A tryptophan and a phenylalanine stand out among the small and aliphatic side chains at this largely helical site on a zinc ribbon domain-containing protein from Pseudomonadota.

Target sequence: MMERCPVCRARFKQDPVCSRCGADLSSLLAIETEAAALERQAVVLLGVGQWIEARQAADRALALQHSPLALAVREFARRELLDRETGLIERLLQ

Starting nanobody: QVQLQESGGGLVQAGGSLRLSCAASGSIGSNYFIGWYRQAPGKQREFVAISIMELTHYAGSVKGRFTISRDNAKNTVYLQMNSLEPEDTAVYYCNVGRRGRQYWGQGTQVTVSA

A model of the two together, with the target as the first chain:
Amino acid sequence: MMERCPVCRARFKQDPVCSRCGADLSSLLAIETEAAALERQAVVLLGVGQWIEARQAADRALALQHSPLALAVREFARRELLDRETGLIERLLQ
Amino acid sequence: QVQLQESGGGLVQAGGSLRLSCAASGSIGSNYFIGWYRQAPGKQREFVAISIMELTHYAGSVKGRFTISRDNAKNTVYLQMNSLEPEDTAVYYCNVGRRGRQYWGQGTQVTVSA
């Protein structure tokens, strides 16, 4: 989450225009807002068992900005998909 | 199959604290994600806290006030809630999951009076 204006380093107050230097931050704020929504979506999808979709939401969040939460969801879903693939291979080799 | 039962809810004054517990009927190891959600009357269920892999994460409205934890020896998930506000009033649900399956408790009511 952006904590300081990238132009003047004043504390960021969630305004699309920096109150100190007047920089237009609307595009950066929109990216942070979309990434946060995708993170929340990934957590919700994880909770309802839609783990492929949770991974996809996490991937989209990571394309916008760094997110430890999105990384954790993606890695969890990846491991679950590998466990499923391994089980399918074992059944085929019988 | 995991069955979950929440407890520890109740009525508390603003500024107070509660600790919610979620007892699991089966073993919930470190490979489960664990989480807490809440639903206020007339609203959709919303995310509160999750522990997944080695990460904990909180909704912005509760960060710094709430703490999720687990005791694997007791198969119990906890939510410590401090500095409670009337806006925290809701039914709280615990959720755990692994291997494409997830389980929900039936919920415990938390009411915070002004």

All structures and binding outcomes here were computed, and none was measured. Numbering runs sequentially along each chain, without an antibody scheme, and all mutations were on the binder.

At the start, the binder's CDR2 lay along the target helix running from Pro68 to Glu80. Phe33 in CDR1 met the target's Leu46, Gly47, Trp51 and Phe76, while framework residues Tyr37 and Phe47 reached its Val43. This design served as the initial lead.

L55F made the nanobody bind worse in the prediction. Leu55 in CDR2 had rested against the target's Pro68, Leu69 and Ala72, and the variant could not be placed reliably. A rigid ring may have fitted this patch poorly.

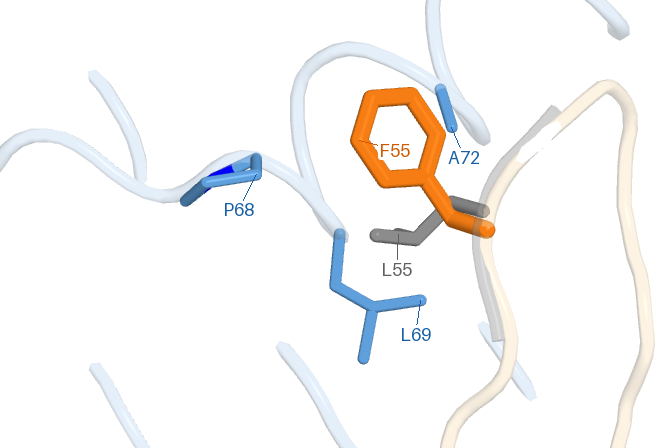
L55F beside target Pro68, Leu69 and Ala72, with the old side chain gray, the new one orange and target residues blue. These views use one predicted model apiece and draw its polar contacts as dashes; some don't hold up in repeat predictions, and the text doesn't count them.

With I52L/R98K, predicted affinity decreased relative to the current lead. Ile52 in CDR2 had nestled against the target's Ala72, Val73 and Phe76, whereas Arg98 in CDR3 only grazed Trp51, Phe76 and Glu80. No dependable complex emerged. Altered branching at 52 was a plausible cause, though untested alone.

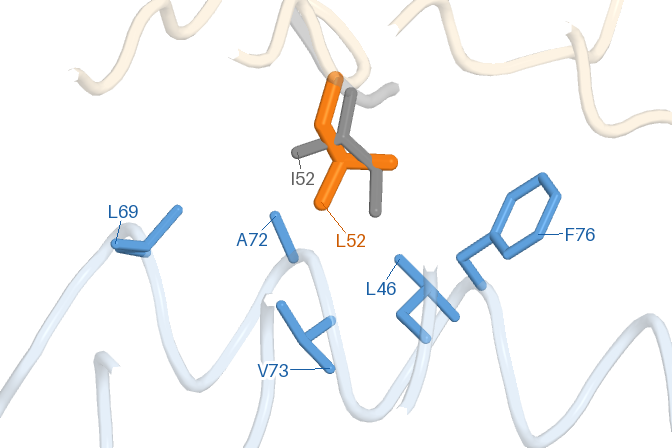
I52L with target Leu46, Leu69, Ala72, Val73 and Phe76.

Modelled binding with I52P/G100A worsened, and the binding mode became uncertain. Proline would shorten Ile52's hydrophobic reach and constrain the backbone. Alanine would restrict CDR3 where Gly100 had brushed the target's Trp51 and Glu80. Either could have mattered.

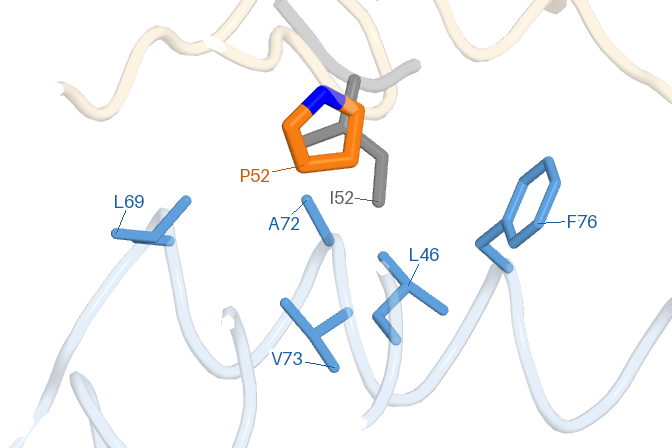
I52P with target Leu46, Leu69, Ala72, Val73 and Phe76.

Variant I52Y/L55D was predicted to be looser than the current lead. Both native side chains had made nonpolar contacts around the target's Ala72. A bulky phenol and a short carboxylate may have matched that surface less well, but no trustworthy structure showed how.

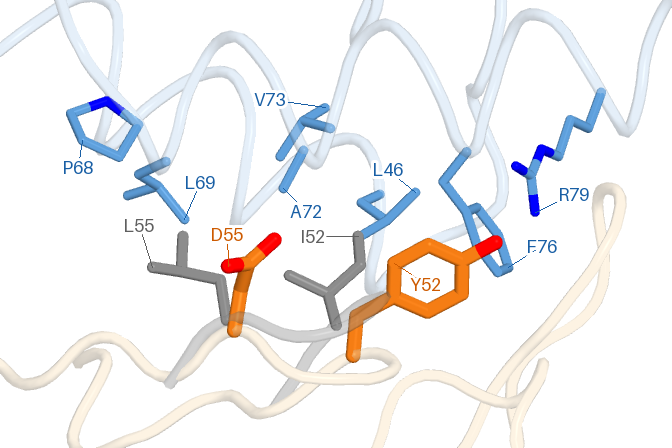
I52Y/L55D laid onto the earlier design's pose, near target Ala72, Val73 and Phe76.

For F33Q/R99G, computed affinity fell. The variant, whose position remained unresolved, gave up the ring that had bridged the target's Leu46, Trp51 and Phe76. It also removed Arg99, which had leaned on target Glu80 and hydrogen-bonded to it through the binder's backbone. The two effects could not be separated.

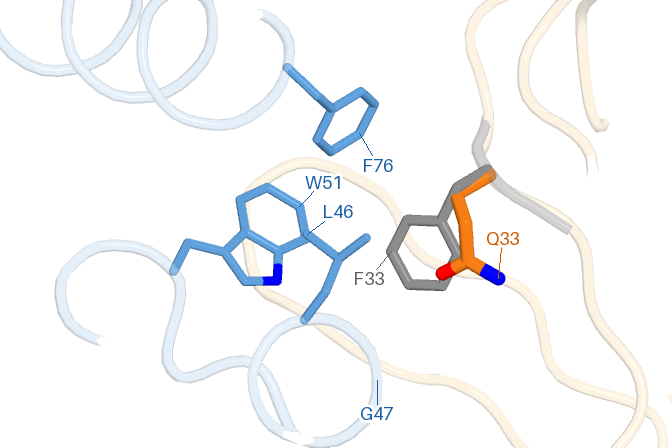
F33Q laid onto the earlier design's pose, near target Leu46, Gly47, Trp51 and Phe76.

I52V/L55D made the binder a poorer predicted partner, without a well-defined complex. Valine kept isoleucine's branching but was a carbon short, and aspartate replaced the leucine beside the target's Pro68 and Leu69. Together they probably thinned CDR2's hydrophobic coverage.

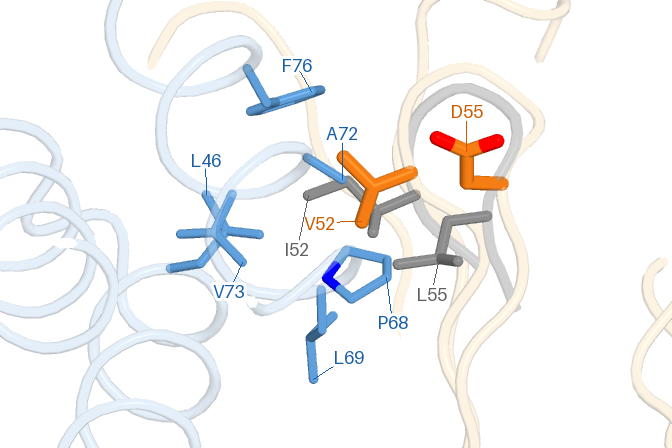
I52V/L55D with target Pro68, Leu69, Ala72, Val73 and Phe76.

With M53L/L55E/H57Y, all in CDR2, predicted affinity increased, and this variant became the current lead. Leu53 kept methionine's contacts with the target's Glu75, Phe76 and Arg79 but not Ala72. Glu55 made no persistent contact, while Tyr57 covered the target's Pro68, Leu69 and Ala72, where histidine had reached only Leu69. The larger ring appeared to take over Leu55's patch, although no mutation was tested singly. In the framework, Phe47 gained target Leu69, Asn95 met target Gly47, and Trp104 hydrogen-bonded to that glycine's backbone.

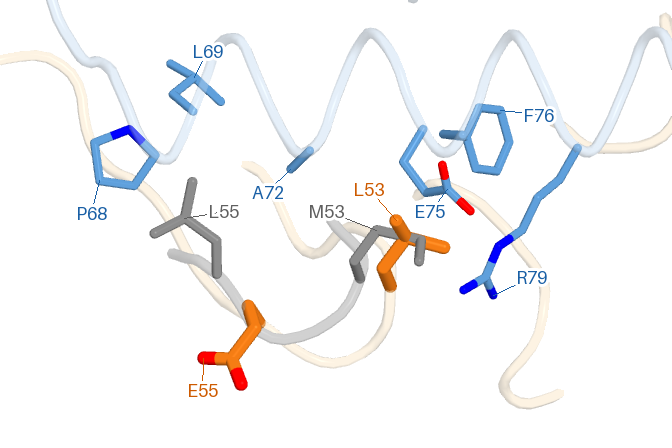
M53L/L55E with target Pro68, Leu69, Ala72, Glu75, Phe76 and Arg79.

Modelled binding with Q102H held about level, so Gln102 stayed. Like glutamine, histidine at this CDR3 position lay against the target's Val48 and Gly49. It added a hydrogen bond to the Val48 backbone, which may have done little more than replace one with water.

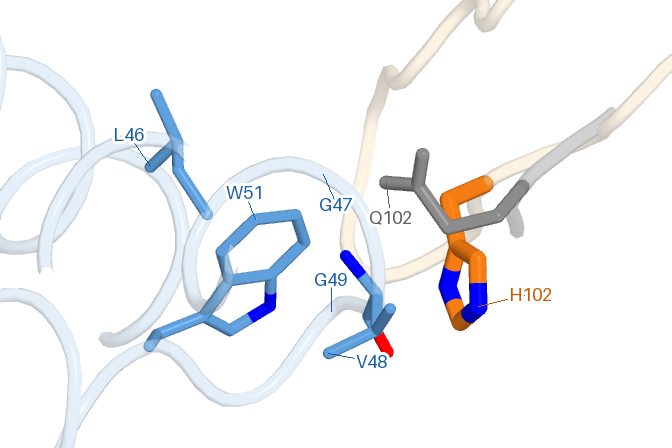
Q102H with target Val48, Gly49 and Trp51.

Variant I52P/L53R was predicted to be far looser than the current lead and had no credible placement. Proline again replaced the isoleucine facing the target's Val73 and Phe76. Arginine at 53 could in principle have paired with target Glu75, but might equally have been repelled by target Arg79.

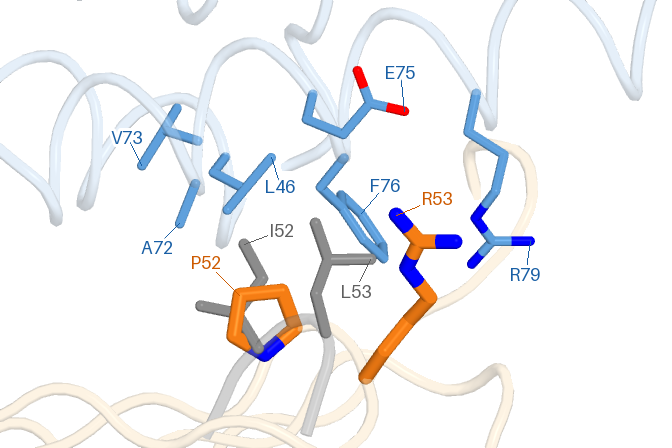
I52P/L53R with target Ala72, Val73, Glu75, Phe76 and Arg79.

For I52F/R98H, computed affinity fell steeply, leaving the complex ill defined. Arg98 had only skimmed the target's Glu80, so suspicion rested more on the ring introduced opposite its Ala72, Val73 and Phe76.

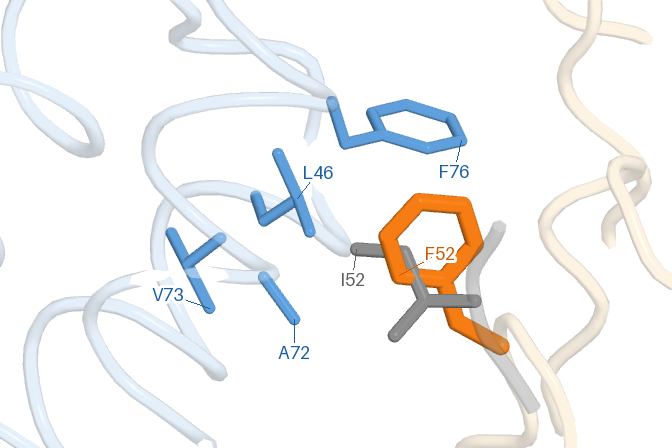
I52F, from I52F/R98H, with target Leu46, Ala72, Val73 and Phe76.

Y57I made predicted binding much worse. Tyr57 had spanned the target's Pro68, Leu69 and Ala72, and the isoleucine variant found no settled orientation. Hydrophobicity alone evidently did not suffice, suggesting that the ring's breadth or its hydroxyl mattered.

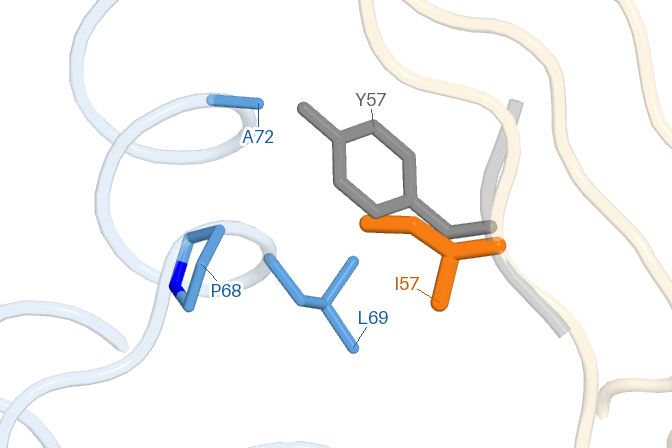
Y57I with target Pro68, Leu69 and Ala72.

With I52F alone, predicted affinity decreased sharply, again without a reliable structure. The earlier loss therefore did not require R98H. The space against the target's Ala72, Val73 and Phe76 seemed to suit isoleucine's shape, consistent with the losses in every variant that changed it.

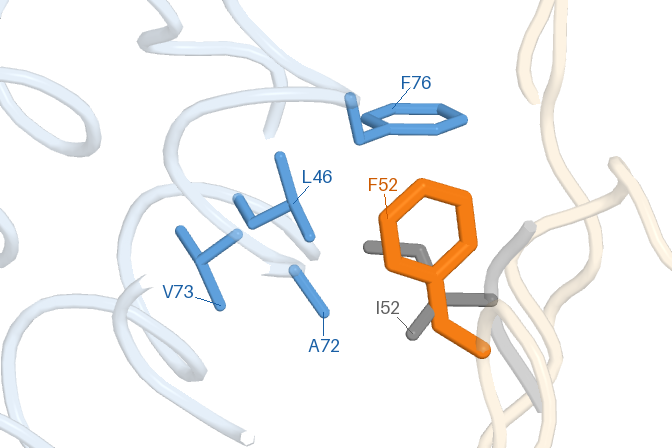
I52F alone with target Leu46, Ala72, Val73 and Phe76.

Modelled binding with Q102L improved, making this the current lead. Leucine retained glutamine's contacts with the target's Val48 and Gly49 and also reached Trp51. Nonpolar burial here seemed more useful than histidine's hydrogen bond had been. Meanwhile, Asn31 in CDR1 settled against target Phe76 and Arg79 and hydrogen-bonded to the Phe76 backbone. The binder's Tyr37 lost its hydrogen bond to the target's Val43 backbone, Phe47 left Leu69, and Tyr57 left Pro68.

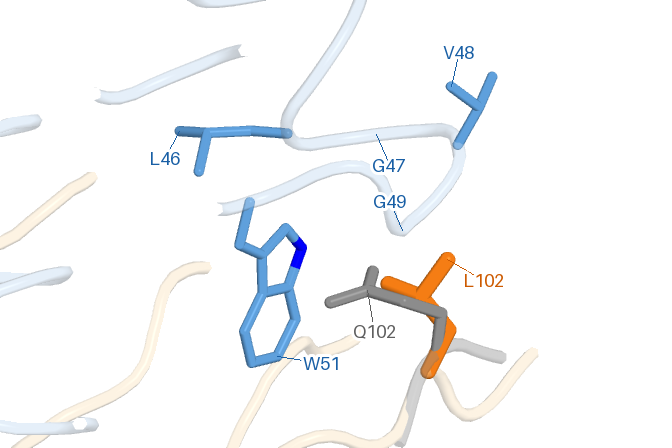
Q102L with target Val48, Gly49 and Trp51.

Variant R99D/L102D was expected to bind far more loosely than the current lead and could not be positioned with confidence. Arg99 had made a backbone hydrogen bond to the target's Glu80, which an aspartate might repel. The other carboxylate replaced the leucine against target Val48 and Trp51, where burying a charge would probably be costly.

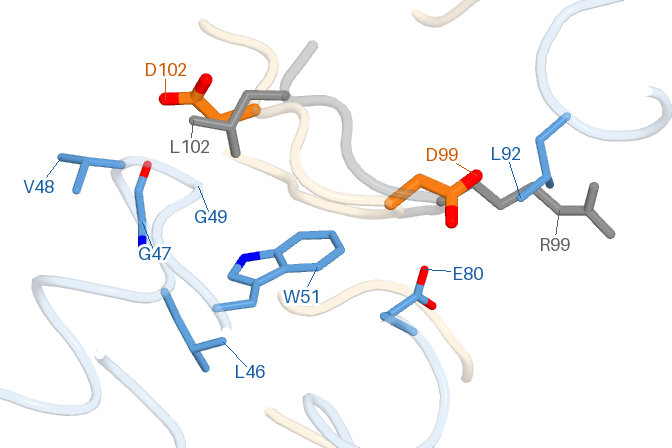
R99D/L102D with target Val48, Gly49, Trp51 and Glu80.

For S30G/G97F, computed affinity rose, and both mutations entered the current lead. Ser30 in CDR1 had only grazed the target's Arg79, and glycine made no lasting contact. In CDR3, Gly97 had scarcely reached target Trp51 and Phe76, whereas Phe97 packed against both and against Gly49. Filling that aromatic gap was the likelier explanation, though S30G may have contributed. The binder's Asn31 gained a hydrogen bond to target Glu80 as Arg99 lost its own. Binder Ile50 met Leu46 and Leu53 engaged Arg79, while Phe33 let go of Trp51.

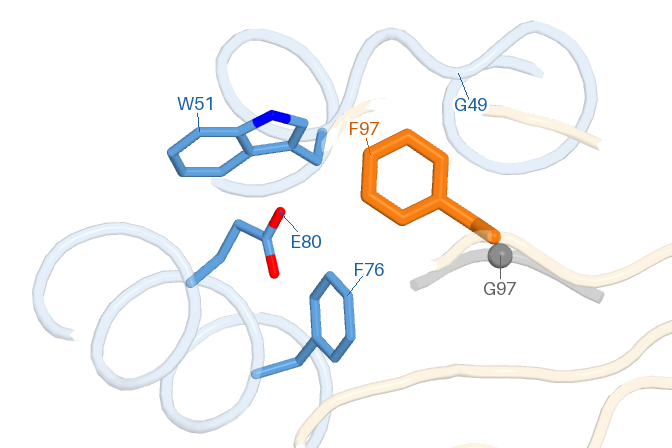
G97F with target Gly49, Trp51, Phe76 and Glu80.

G29S made the nanobody bind far worse in the prediction. Neither residue at this CDR1 position held a target contact, so the effect appeared indirect. Nearby Asn31 lost its packing on the target's Phe76 and Arg79 and its hydrogen bond to the Phe76 backbone. New contacts from binder Phe33, Tyr37 and Phe47 to target Gly47, Val43 and Arg40, respectively, did not compensate. Glycine may have permitted the loop shape that presented Asn31.

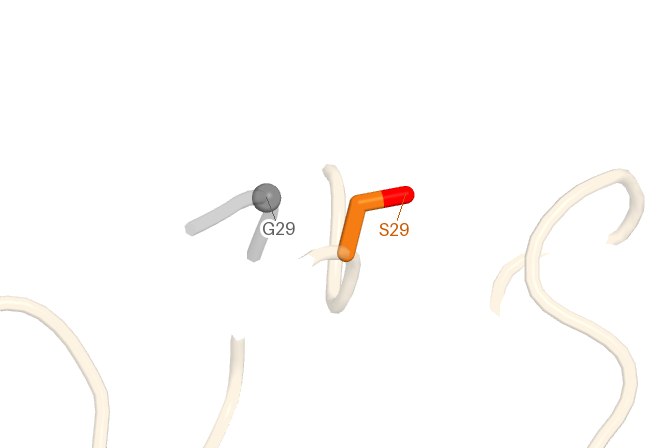
G29S, with the old binder laid onto the new pose and no target residue close enough to draw.

The best design overall carried S30G/M53L/L55E/H57Y/G97F/Q102L. It was predicted to bind far better than the start, with moderate confidence in its interface.

Final nanobody: QVQLQESGGGLVQAGGSLRLSCAASGSIGGNYFIGWYRQAPGKQREFVAISILEETYYAGSVKGRFTISRDNAKNTVYLQMNSLEPEDTAVYYCNVFRRGRLYWGQGTQVTVSA

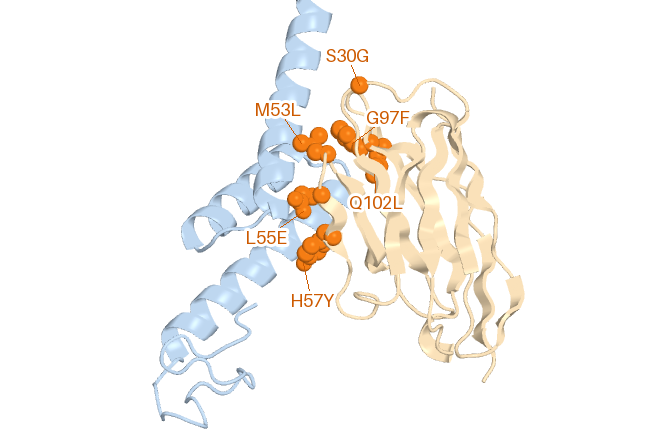
The final complex, with the target pale blue, the binder pale orange and side chains that differ from the start as orange spheres.

The predictions favored close hydrophobic coverage around the target's Phe76. In the final model, binder Ile52 fitted against Ala72, Val73 and Phe76, Phe33 met Leu46 and Phe76, and Phe97 joined Trp51 to Phe76. Around this core, the preferred side chains were a tyrosine at binder position 57, ending against target Val43 and Leu69, and leucines at 53, along Ala72, Glu75 and Arg79, and at 102, on Val48. Binder Phe47 and Ile50 covered target Val43 and Leu46, and glutamate was tolerated at 55, finally resting by target Pro68 and Ala72.

Polar anchoring came from binder Asn31, bonded to the target's Phe76 backbone and Glu80, and from the binder's Gly100 backbone, also bonded to Glu80. The predictions favored keeping Gly29 and Ile52. They argued against phenylalanine at 52 or 55, isoleucine at 57, and paired aspartates at 99 and 102 facing the target's Glu80 and Val48.